# An antibody Fv against a bacterial nucleotidyltransferase substrate binding protein-like protein

The binder covered a largely helical surface of this bacterial protein, where charged side chains lay among hydrophobic ones, along with adjoining loops and the C-terminal tail. Structures and effects on binding all came from computational prediction, and none was measured.

Target sequence: MSEISIEPLKLTIAALEQGLSEHEQYPQLLTVRDGVIQRFEIAMDVSRQLLIRVLKEVFFIEEASARKDTFREAAQVGLFADVEAWLGYLAARNRTSHTYDSAIADQVFAHIPSFLPDARDLYQRLLRHVA

Starting design: VH: EVQLVQSGAEVKKPGASVKVSCKASGYTFDHLLLYWVRQAPGQGLEWIGEIDTDYPGKNFNEKFKSRATLTVDTSTSTAYLELSSLRSEDTAVYYCARRQGEYYWGQGTLVTVSS VL: DIQMTQSPSSLSASVGDRVTITCKASQNVKIPLAWFQQKPGKAPKGLIRSRKKRTSGVPSRFSGSGSGTDFTLTISSLQPEDFATYYCQQIMGLVLTFGQGTKVEIK

Predicted structure:
Amino acid sequence: MSEISIEPLKLTIAALEQGLSEHEQYPQLLTVRDGVIQRFEIAMDVSRQLLIRVLKEVFFIEEASARKDTFREAAQVGLFADVEAWLGYLAARNRTSHTYDSAIADQVFAHIPSFLPDARDLYQRLLRHVA
Amino acid sequence: EVQLVQSGAEVKKPGASVKVSCKASGYTFDHLLLYWVRQAPGQGLEWIGEIDTDYPGKNFNEKFKSRATLTVDTSTSTAYLELSSLRSEDTAVYYCARRQGEYYWGQGTLVTVSS
Amino acid sequence: DIQMTQSPSSLSASVGDRVTITCKASQNVKIPLAWFQQKPGKAPKGLIRSRKKRTSGVPSRFSGSGSGTDFTLTISSLQPEDFATYYCQQIMGLVLTFGQGTKVEIK
């Protein structure tokens, strides 16, 4: 079995944390806000890819056709403390292609401060199952 | 390879505290999830808690949560379990263990609590 | 929380026997079950992770299987060095639980 690396998730969480700190210092800079949104998008994508691999290789749960939700399967095996929050983050991630609209960007950004501690929680739950 | 070396046996009186160390080598100390498990004489294995070396990730068995403290010192690649308000029932061999890829266990630390 | 019950508590068998140890979960959940071997006076040693994956250096006579609530560790041809106590372990969310152990004695 190829080794599942937790490193990408750790690095993306660290980058997001740094971006949020910069935004707190420079809240008027839209390039900082947009950078934080991009880091959130990357963290969500990395999280989803890790979940797919862990569900398949550790829990023997194949990614089903479009009828199955990776995030709901992950919750059933204890990988999330709050699946409803994660479904909200997924919805926000799916809107990142529209953040050229500043109102949409602000709506997406509003999820990110609560996402950071939840991403840390996912990291800790995944760490038990990967190398 | 990863090796876990624990501190030596301890004898303590009821009401005291004990601090057991677990030094890791072989791999980098970051990304290391360390479990603490104990085994009373003639008994099975009992999970105490766990710590991620990338603080702040800690989880405890509720039985020990009020008395157990888990810490890491990354500069020395050492994790610590401190158990306070010791009772005779805390007499056990205390193990640290790693579950990241393969399973690695420390050699165990006997803690004896007697008056 | 999920409770793990092992059976039997102890058994005696002869060299060459097939031995089966069962670990039963209190709930029908998809769990990554591990198996450990512990010899007297020694730290536990990992045998199986994720229900059926042998740890490096573990002989092929050890195998794990099962799903749902019932999981098994099988030793296909018992050897004298297999005298030990065996524990199953599950991890579900943030909770880590061991079975109570099964002592295997060689006649």

The prefixes H: and L: mark the binder's heavy and light chains, and unprefixed residues belong to the target. Numbering runs sequentially along each chain and follows no antibody scheme.

At the start, the heavy chain formed salt bridges with Lys10 and Arg128 and packed against Leu127. The light chain lay over Val58 to Ile61, Val77 and part of the C-terminal helix. Each variant was made from the best design so far and compared with it.

## The light-chain loops and their heavy-chain neighbors

The variant combining H:glutamine 100 to proline, L:isoleucine 31 to lysine and L:leucine 94 to threonine lost much of its predicted affinity. H:Gln100 had rested on Ala131 and L:Leu94 on Arg125, while L:Ile31 had no steady partner. The variant could not be placed reliably on the target, and the loss could not be traced to any one mutation.

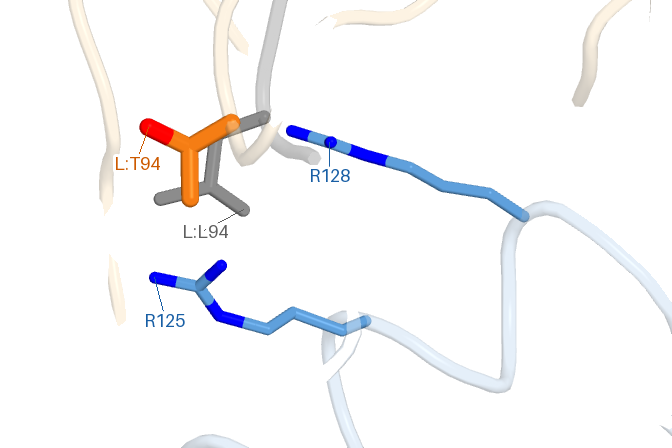
L:leucine 94 to threonine near Arg125 and Arg128, with the old side chain gray, the new one orange and target residues blue. Dashes in these pictures mark polar contacts in a single prediction; only those that persist from model to model count as bonds in the text.

With H:leucine 33 to methionine and L:glycine 93 to tyrosine, the binder was predicted to hold the target far less firmly. H:Leu33 in CDR-H1 had packed against Leu127 and Arg128, and L:Gly93 in CDR-L3 had grazed Val77, Gly78, Arg125 and Arg128. No dependable complex emerged. A ring may not have fitted in the glycine's place, though the methionine could also have contributed.

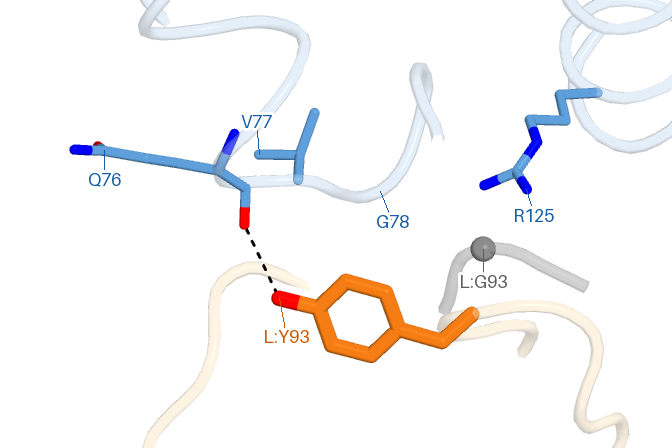
L:glycine 93 to tyrosine beside Gln76, Val77, Gly78 and Arg125.

Bearing L:arginine 51 to glycine and L:glycine 93 to asparagine, the binder was expected to bind much less strongly. Its position became uncertain. Glycine left no side chain for the packing that L:Arg51 in CDR-L2 had made with Phe60, and even a modest side chain at L:93 may have crowded the interface or strained the loop.

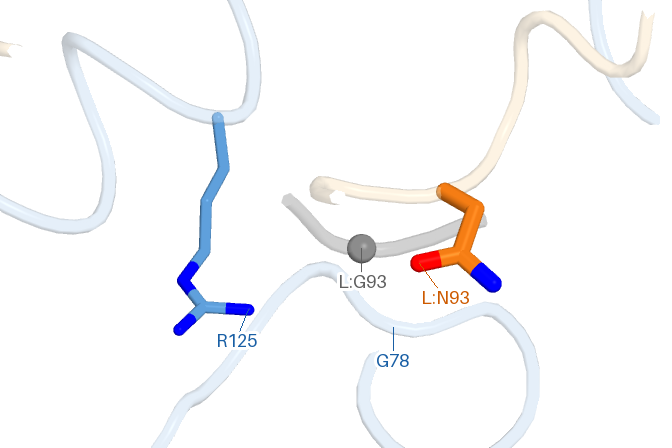
L:glycine 93 to asparagine near Gly78 and Arg125, with the variant laid onto the earlier design's pose.

## CDR-H2 and the loops around it

When H:aspartate 52 to glutamate, H:tyrosine 55 to phenylalanine and L:methionine 92 to leucine went in together, predicted affinity rose. H:Tyr55 had lacked a steady contact, whereas H:Phe55 settled against Lys10, Ile13, Arg120 and Tyr123. Losing the hydroxyl plausibly suited this patch of ring and aliphatic carbon, although the mutation was not tested alone. H:Glu52 kept the contact with Leu127, and L:Leu92 only brushed Val77, where methionine had packed. All three mutations were carried forward.

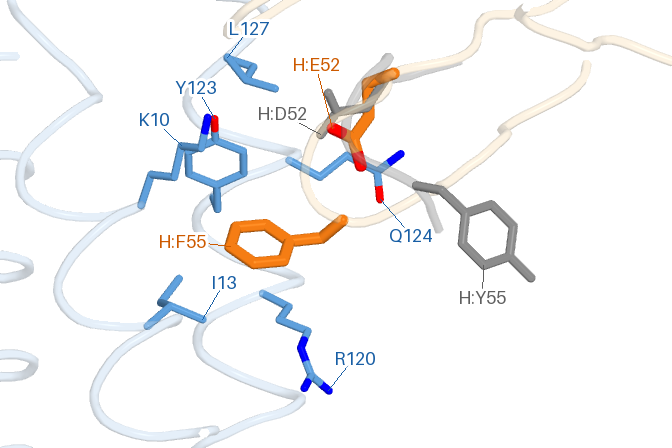
H:tyrosine 55 to phenylalanine and H:aspartate 52 to glutamate, with Lys10, Ile13, Arg120, Tyr123, Gln124 and Leu127.

The pairing of H:aspartate 30 to tyrosine and L:arginine 51 to tyrosine had essentially no effect on modelled binding. H:Tyr30 gave up the aspartate's salt bridge and only skimmed Lys10, while L:Tyr51 lay against Phe60 as arginine had. The salt bridge appeared dispensable in this combination, but neither mutation was kept.

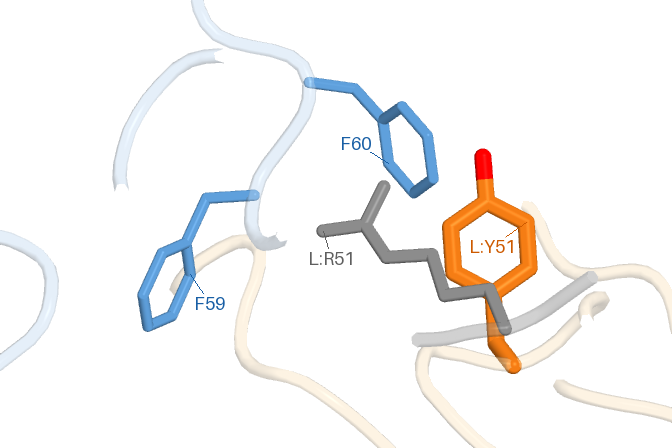
L:arginine 51 to tyrosine beside Phe59 and Phe60.

The variant with H:aspartate 30 to tyrosine and L:proline 32 to leucine showed a large loss in computed affinity. It found no reliable placement. Since H:Tyr30 had just been tolerated, suspicion fell on L:Leu32. The proline had packed against Val58, Phe59 and His129, and its compact ring may also have held CDR-L1 in shape.

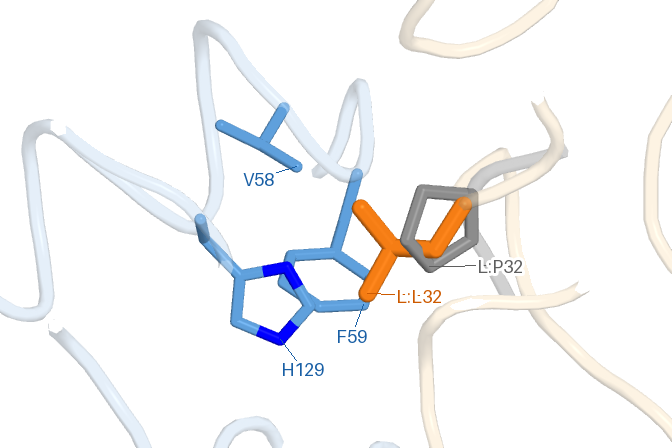
L:proline 32 to leucine near Val58, Phe59 and His129, with the variant laid onto the earlier design's pose.

The variant combining H:phenylalanine 55 to tyrosine, H:asparagine 59 to arginine and L:serine 50 to aspartate suffered a steep drop in predicted affinity. No trustworthy complex was obtained. H:Asn59 had lightly touched Gln124 and Arg128, so arginine there risked repulsion, while L:Asp50 put a charge where serine had met hydrophobic Val58 and Phe60. Restoring H:Tyr55 may have cost the packing around Ile13, but the starting design had docked with that residue.

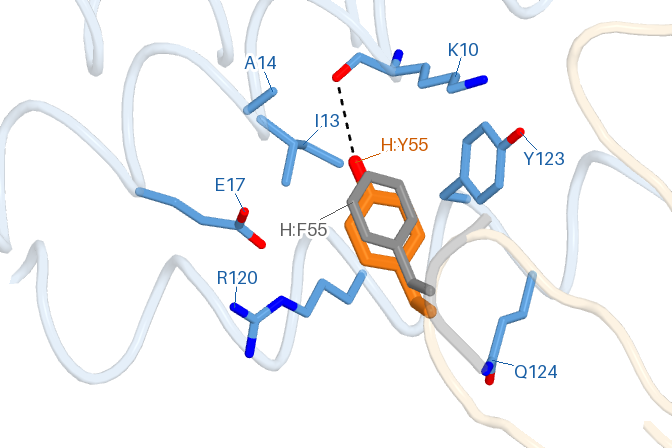
H:phenylalanine 55 to tyrosine among Lys10, Ile13, Ala14, Glu17, Arg120, Tyr123 and Gln124.

With H:glycine 101 to arginine and L:lysine 52 to arginine, the modelled binder held the target about as firmly as before. The glycine in CDR-H3 had been only just within reach of Glu3 and Ala131. H:Arg101 formed a salt bridge with the former and packed against the latter, and L:Arg52 kept the lysine's contact with Phe60. An ion pair near the target's termini may have been too exposed to add much, and L:Leu94 also lost contact with Gln124. Both mutations were set aside.

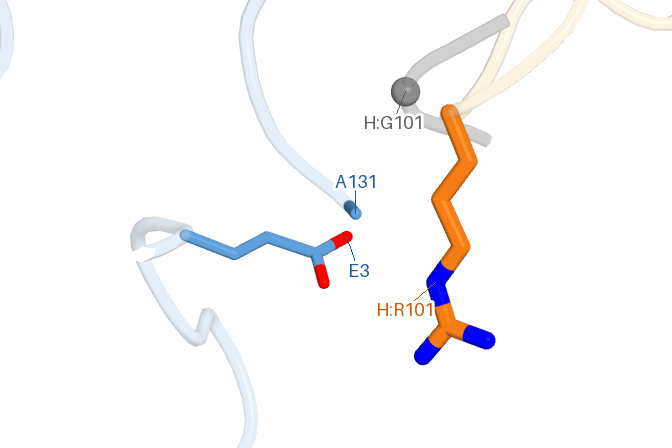
H:glycine 101 to arginine with Glu3 and Ala131.

Bearing H:glutamate 52 to aspartate and L:glycine 93 to valine, the binder was predicted to bind far less strongly. The model no longer placed it with confidence. H:Asp52 had packed against Leu127 in the starting design, just as glutamate later did, so the branched valine at L:93 seemed the likelier cause.

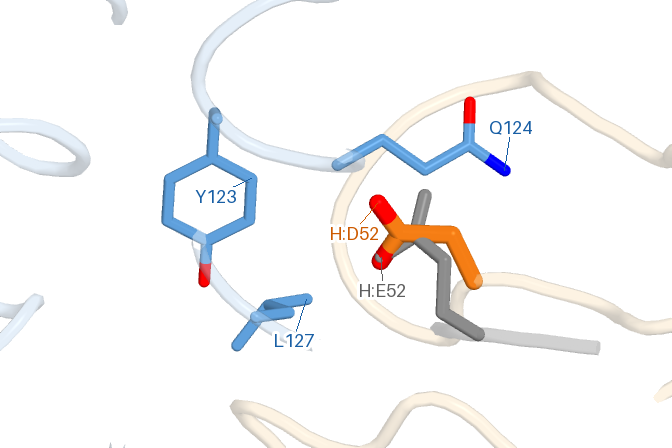
H:glutamate 52 to aspartate beside Tyr123, Gln124 and Leu127.

## CDR-L1 and the heavy-chain loops

When L:lysine 30 to tyrosine was introduced alone, predicted affinity rose sharply. The lysine had touched Ile61 and formed a salt bridge with Glu73, whereas the tyrosine lay against Gln76 and Val77. A broad ring probably covered this surface better than a flexible, charged chain. The binder also seemed to resettle: H:Glu50 and the backbone of H:Lys58 gained hydrogen bonds to Gln124, while L:Pro32 left Val58 and His129, and L:Arg51 left Phe60. This became the best design so far.

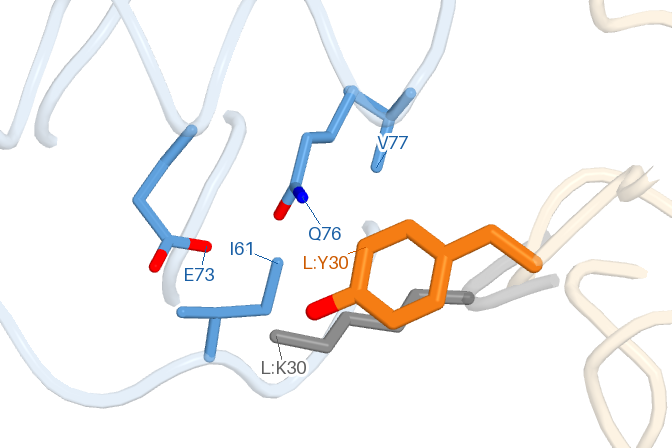
L:lysine 30 to tyrosine with Ile61, Glu73, Gln76 and Val77.

On its own, H:glycine 57 to proline was strongly unfavorable for computed binding. The glycine had made only glancing contact with Gln124, yet the variant had no convincing placement. Proline restricts the backbone and may have distorted CDR-H2, which carried both H:Phe55 and the hydrogen bond from H:Lys58.

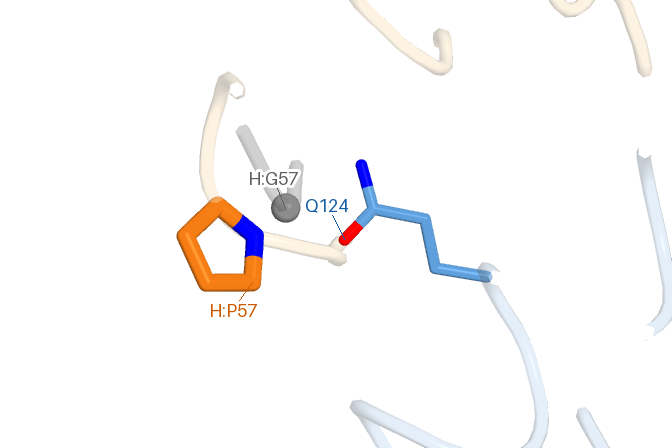
H:glycine 57 to proline near Gln124.

The variant with H:histidine 31 to serine and H:glutamine 100 to proline showed no clear change in predicted affinity. H:His31 had packed against Ile6 and Glu7 and hydrogen-bonded to the latter, whereas serine bonded to Lys10 and Tyr123. H:Pro100 met Arg128 in place of the glutamine's Leu127 and Val130. The hydrogen bonds from H:Glu50 and H:Lys58 to Gln124 disappeared, so gains and losses may have cancelled. The pair was not kept.

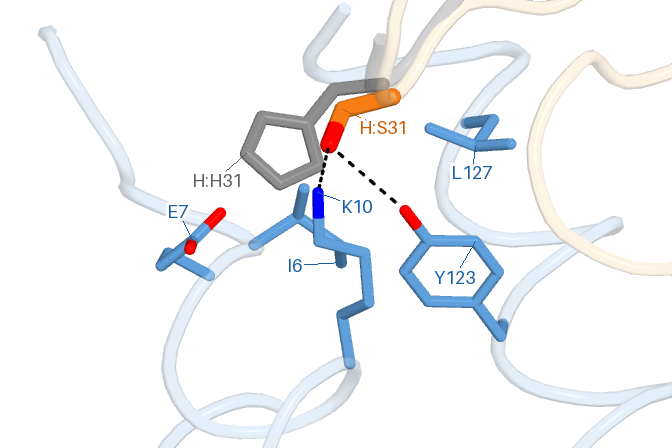
H:histidine 31 to serine with Ile6, Glu7, Lys10, Tyr123 and Leu127.

The L:isoleucine 31 to tyrosine variant lost predicted affinity. Isoleucine had by now nestled among Phe59, Ile61 and Val77. Tyrosine kept Phe59 but turned to Phe60, L:Pro32 lost Val77, and L:Ser50 lost its hydrogen bond to the Val58 backbone. New contacts from L:Tyr30 and L:Pro32 did not compensate, suggesting that this hydrophobic spot suited a compact aliphatic side chain.

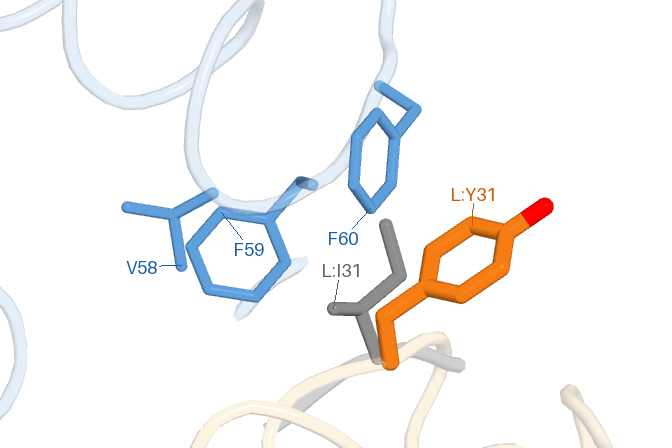
L:isoleucine 31 to tyrosine beside Val58, Phe59 and Phe60, with the old binder laid onto the new pose.

## The loops facing the target's C-terminal helix

With H:aspartate 54 to alanine and H:glutamine 100 to proline, the binder was predicted to hold the target more firmly. H:Ala54 still packed against Lys10 and Tyr123, but without the aspartate's salt bridge and hydrogen bond to them. H:Pro100 again moved onto Arg128, and H:His31 lost its hydrogen bond to Glu7. The contacts did not readily explain the gain. Burying a methyl group may have cost less than burying a carboxylate, or proline may have stiffened CDR-H3. Both mutations were carried forward.

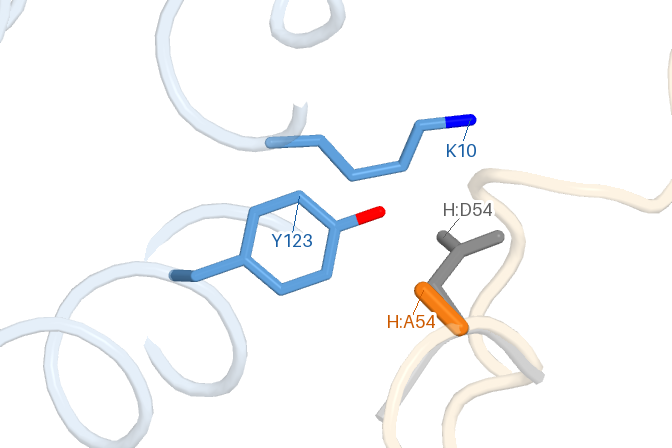
H:aspartate 54 to alanine against Lys10 and Tyr123.

Bearing H:glycine 57 to isoleucine and L:leucine 96 to tyrosine, the binder bound much less strongly in the model. H:Ile57 packed against Arg120 and Gln124, and L:Tyr96 added a hydrogen bond to the leucine's packing on Arg128. However, the H:Lys58 backbone lost its bond to Gln124. Together with the proline result, this suggested that CDR-H2 relied on glycine at H:57, though the tyrosine could not be cleared.

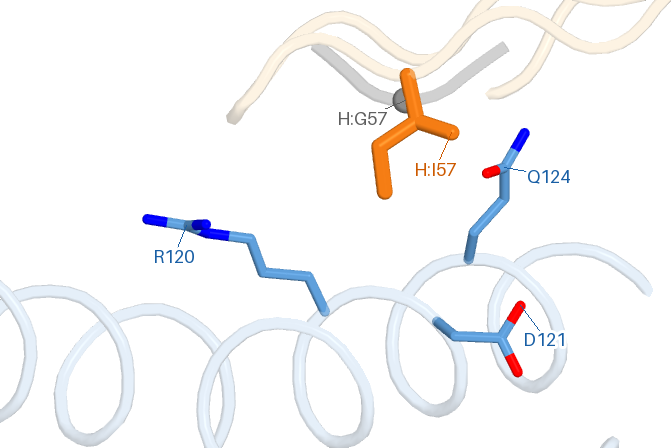
H:glycine 57 to isoleucine with Arg120, Asp121 and Gln124.

When H:glutamate 50 to lysine, H:phenylalanine 55 to arginine and L:glycine 93 to phenylalanine were introduced, predicted affinity fell steeply. No dependable complex remained, and each mutation offered a possible reason. H:Lys50 reversed the charge that had paired with Arg128 and bonded to Gln124. H:Arg55 brought positive charge between Lys10 and Arg120, and L:Phe93 added bulk where the glycine backbone had hydrogen-bonded to Arg128.

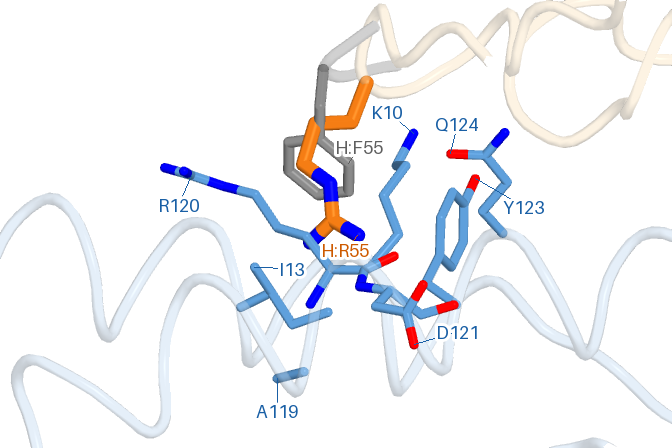
H:phenylalanine 55 to arginine near Lys10, Ile13, Arg120, Tyr123 and Gln124, with the variant laid onto the earlier design's pose.

The pairing of H:arginine 99 to serine and L:leucine 94 to arginine was favorable for computed binding. H:Arg99 had packed along Arg128 to Val130 and bonded to the His129 backbone. Serine bonded to the Arg128 backbone instead, and H:Pro100 gained contact with His129 and Val130, perhaps because its smaller neighbor left room. L:Arg94 kept the leucine's backbone hydrogen bond to Arg128, leaving the role of its side chain unclear. Both mutations were kept.

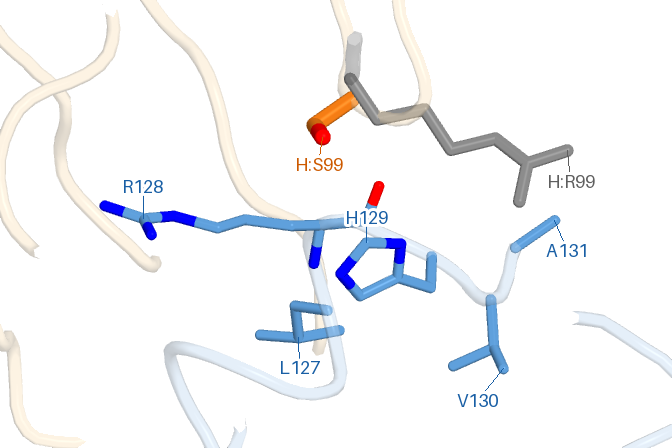
H:arginine 99 to serine with Leu127, Arg128, His129, Val130 and Ala131.

## The resulting interface

That variant was the best overall, with a confidently modelled interface and much stronger predicted binding than the start. It carried H:Glu52, H:Ala54, H:Phe55, H:Ser99, H:Pro100, L:Tyr30, L:Leu92 and L:Arg94.

Final design: VH: EVQLVQSGAEVKKPGASVKVSCKASGYTFDHLLLYWVRQAPGQGLEWIGEIETAFPGKNFNEKFKSRATLTVDTSTSTAYLELSSLRSEDTAVYYCARSPGEYYWGQGTLVTVSS VL: DIQMTQSPSSLSASVGDRVTITCKASQNVYIPLAWFQQKPGKAPKGLIRSRKKRTSGVPSRFSGSGSGTDFTLTISSLQPEDFATYYCQQILGRVLTFGQGTKVEIK

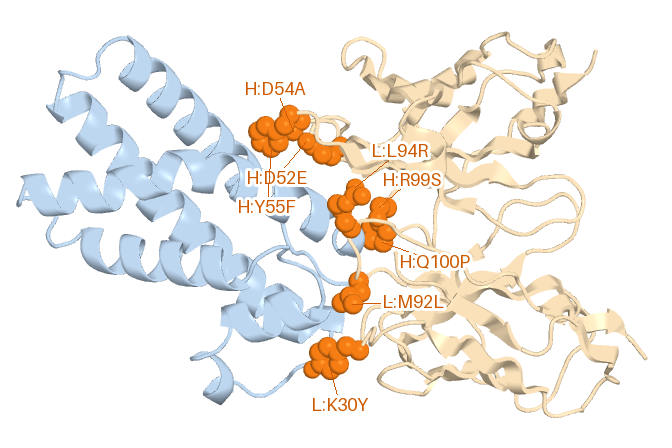
The whole final complex, with the target pale blue, the binder pale orange and side chains that differ from the start as orange spheres.

## What the predictions favored

The predictions favored a binder that enclosed Arg128. It received a salt bridge from acidic H:Glu50, backbone hydrogen bonds from L:Gly93 and L:Arg94, and packing from nonpolar H:Leu33, H:Pro100, L:Ile91 and L:Leu96, with small, polar H:Ser99 reaching its backbone.

On either side, they favored nonpolar cover. Aromatic L:Tyr30 on Gln76 and Val77 gave the only gain isolated to one mutation, beside compact L:Ile31 and L:Pro32 on Phe59 and Val77. Around Lys10, Ile13 and Tyr123, the preferred designs had phenylalanine at H:55 and alanine at H:54, each introduced with other mutations.

The predictions argued against proline at H:57 and tyrosine at L:31. Less directly, they argued against any replacement of L:Gly93, bulk at H:57 or L:32, and positive charge at H:50, H:55 or H:59. Salt bridges to Glu3, Lys10 and Glu73 were a poor guide to predicted affinity, and close packing with the loop glycines preserved appeared to matter more.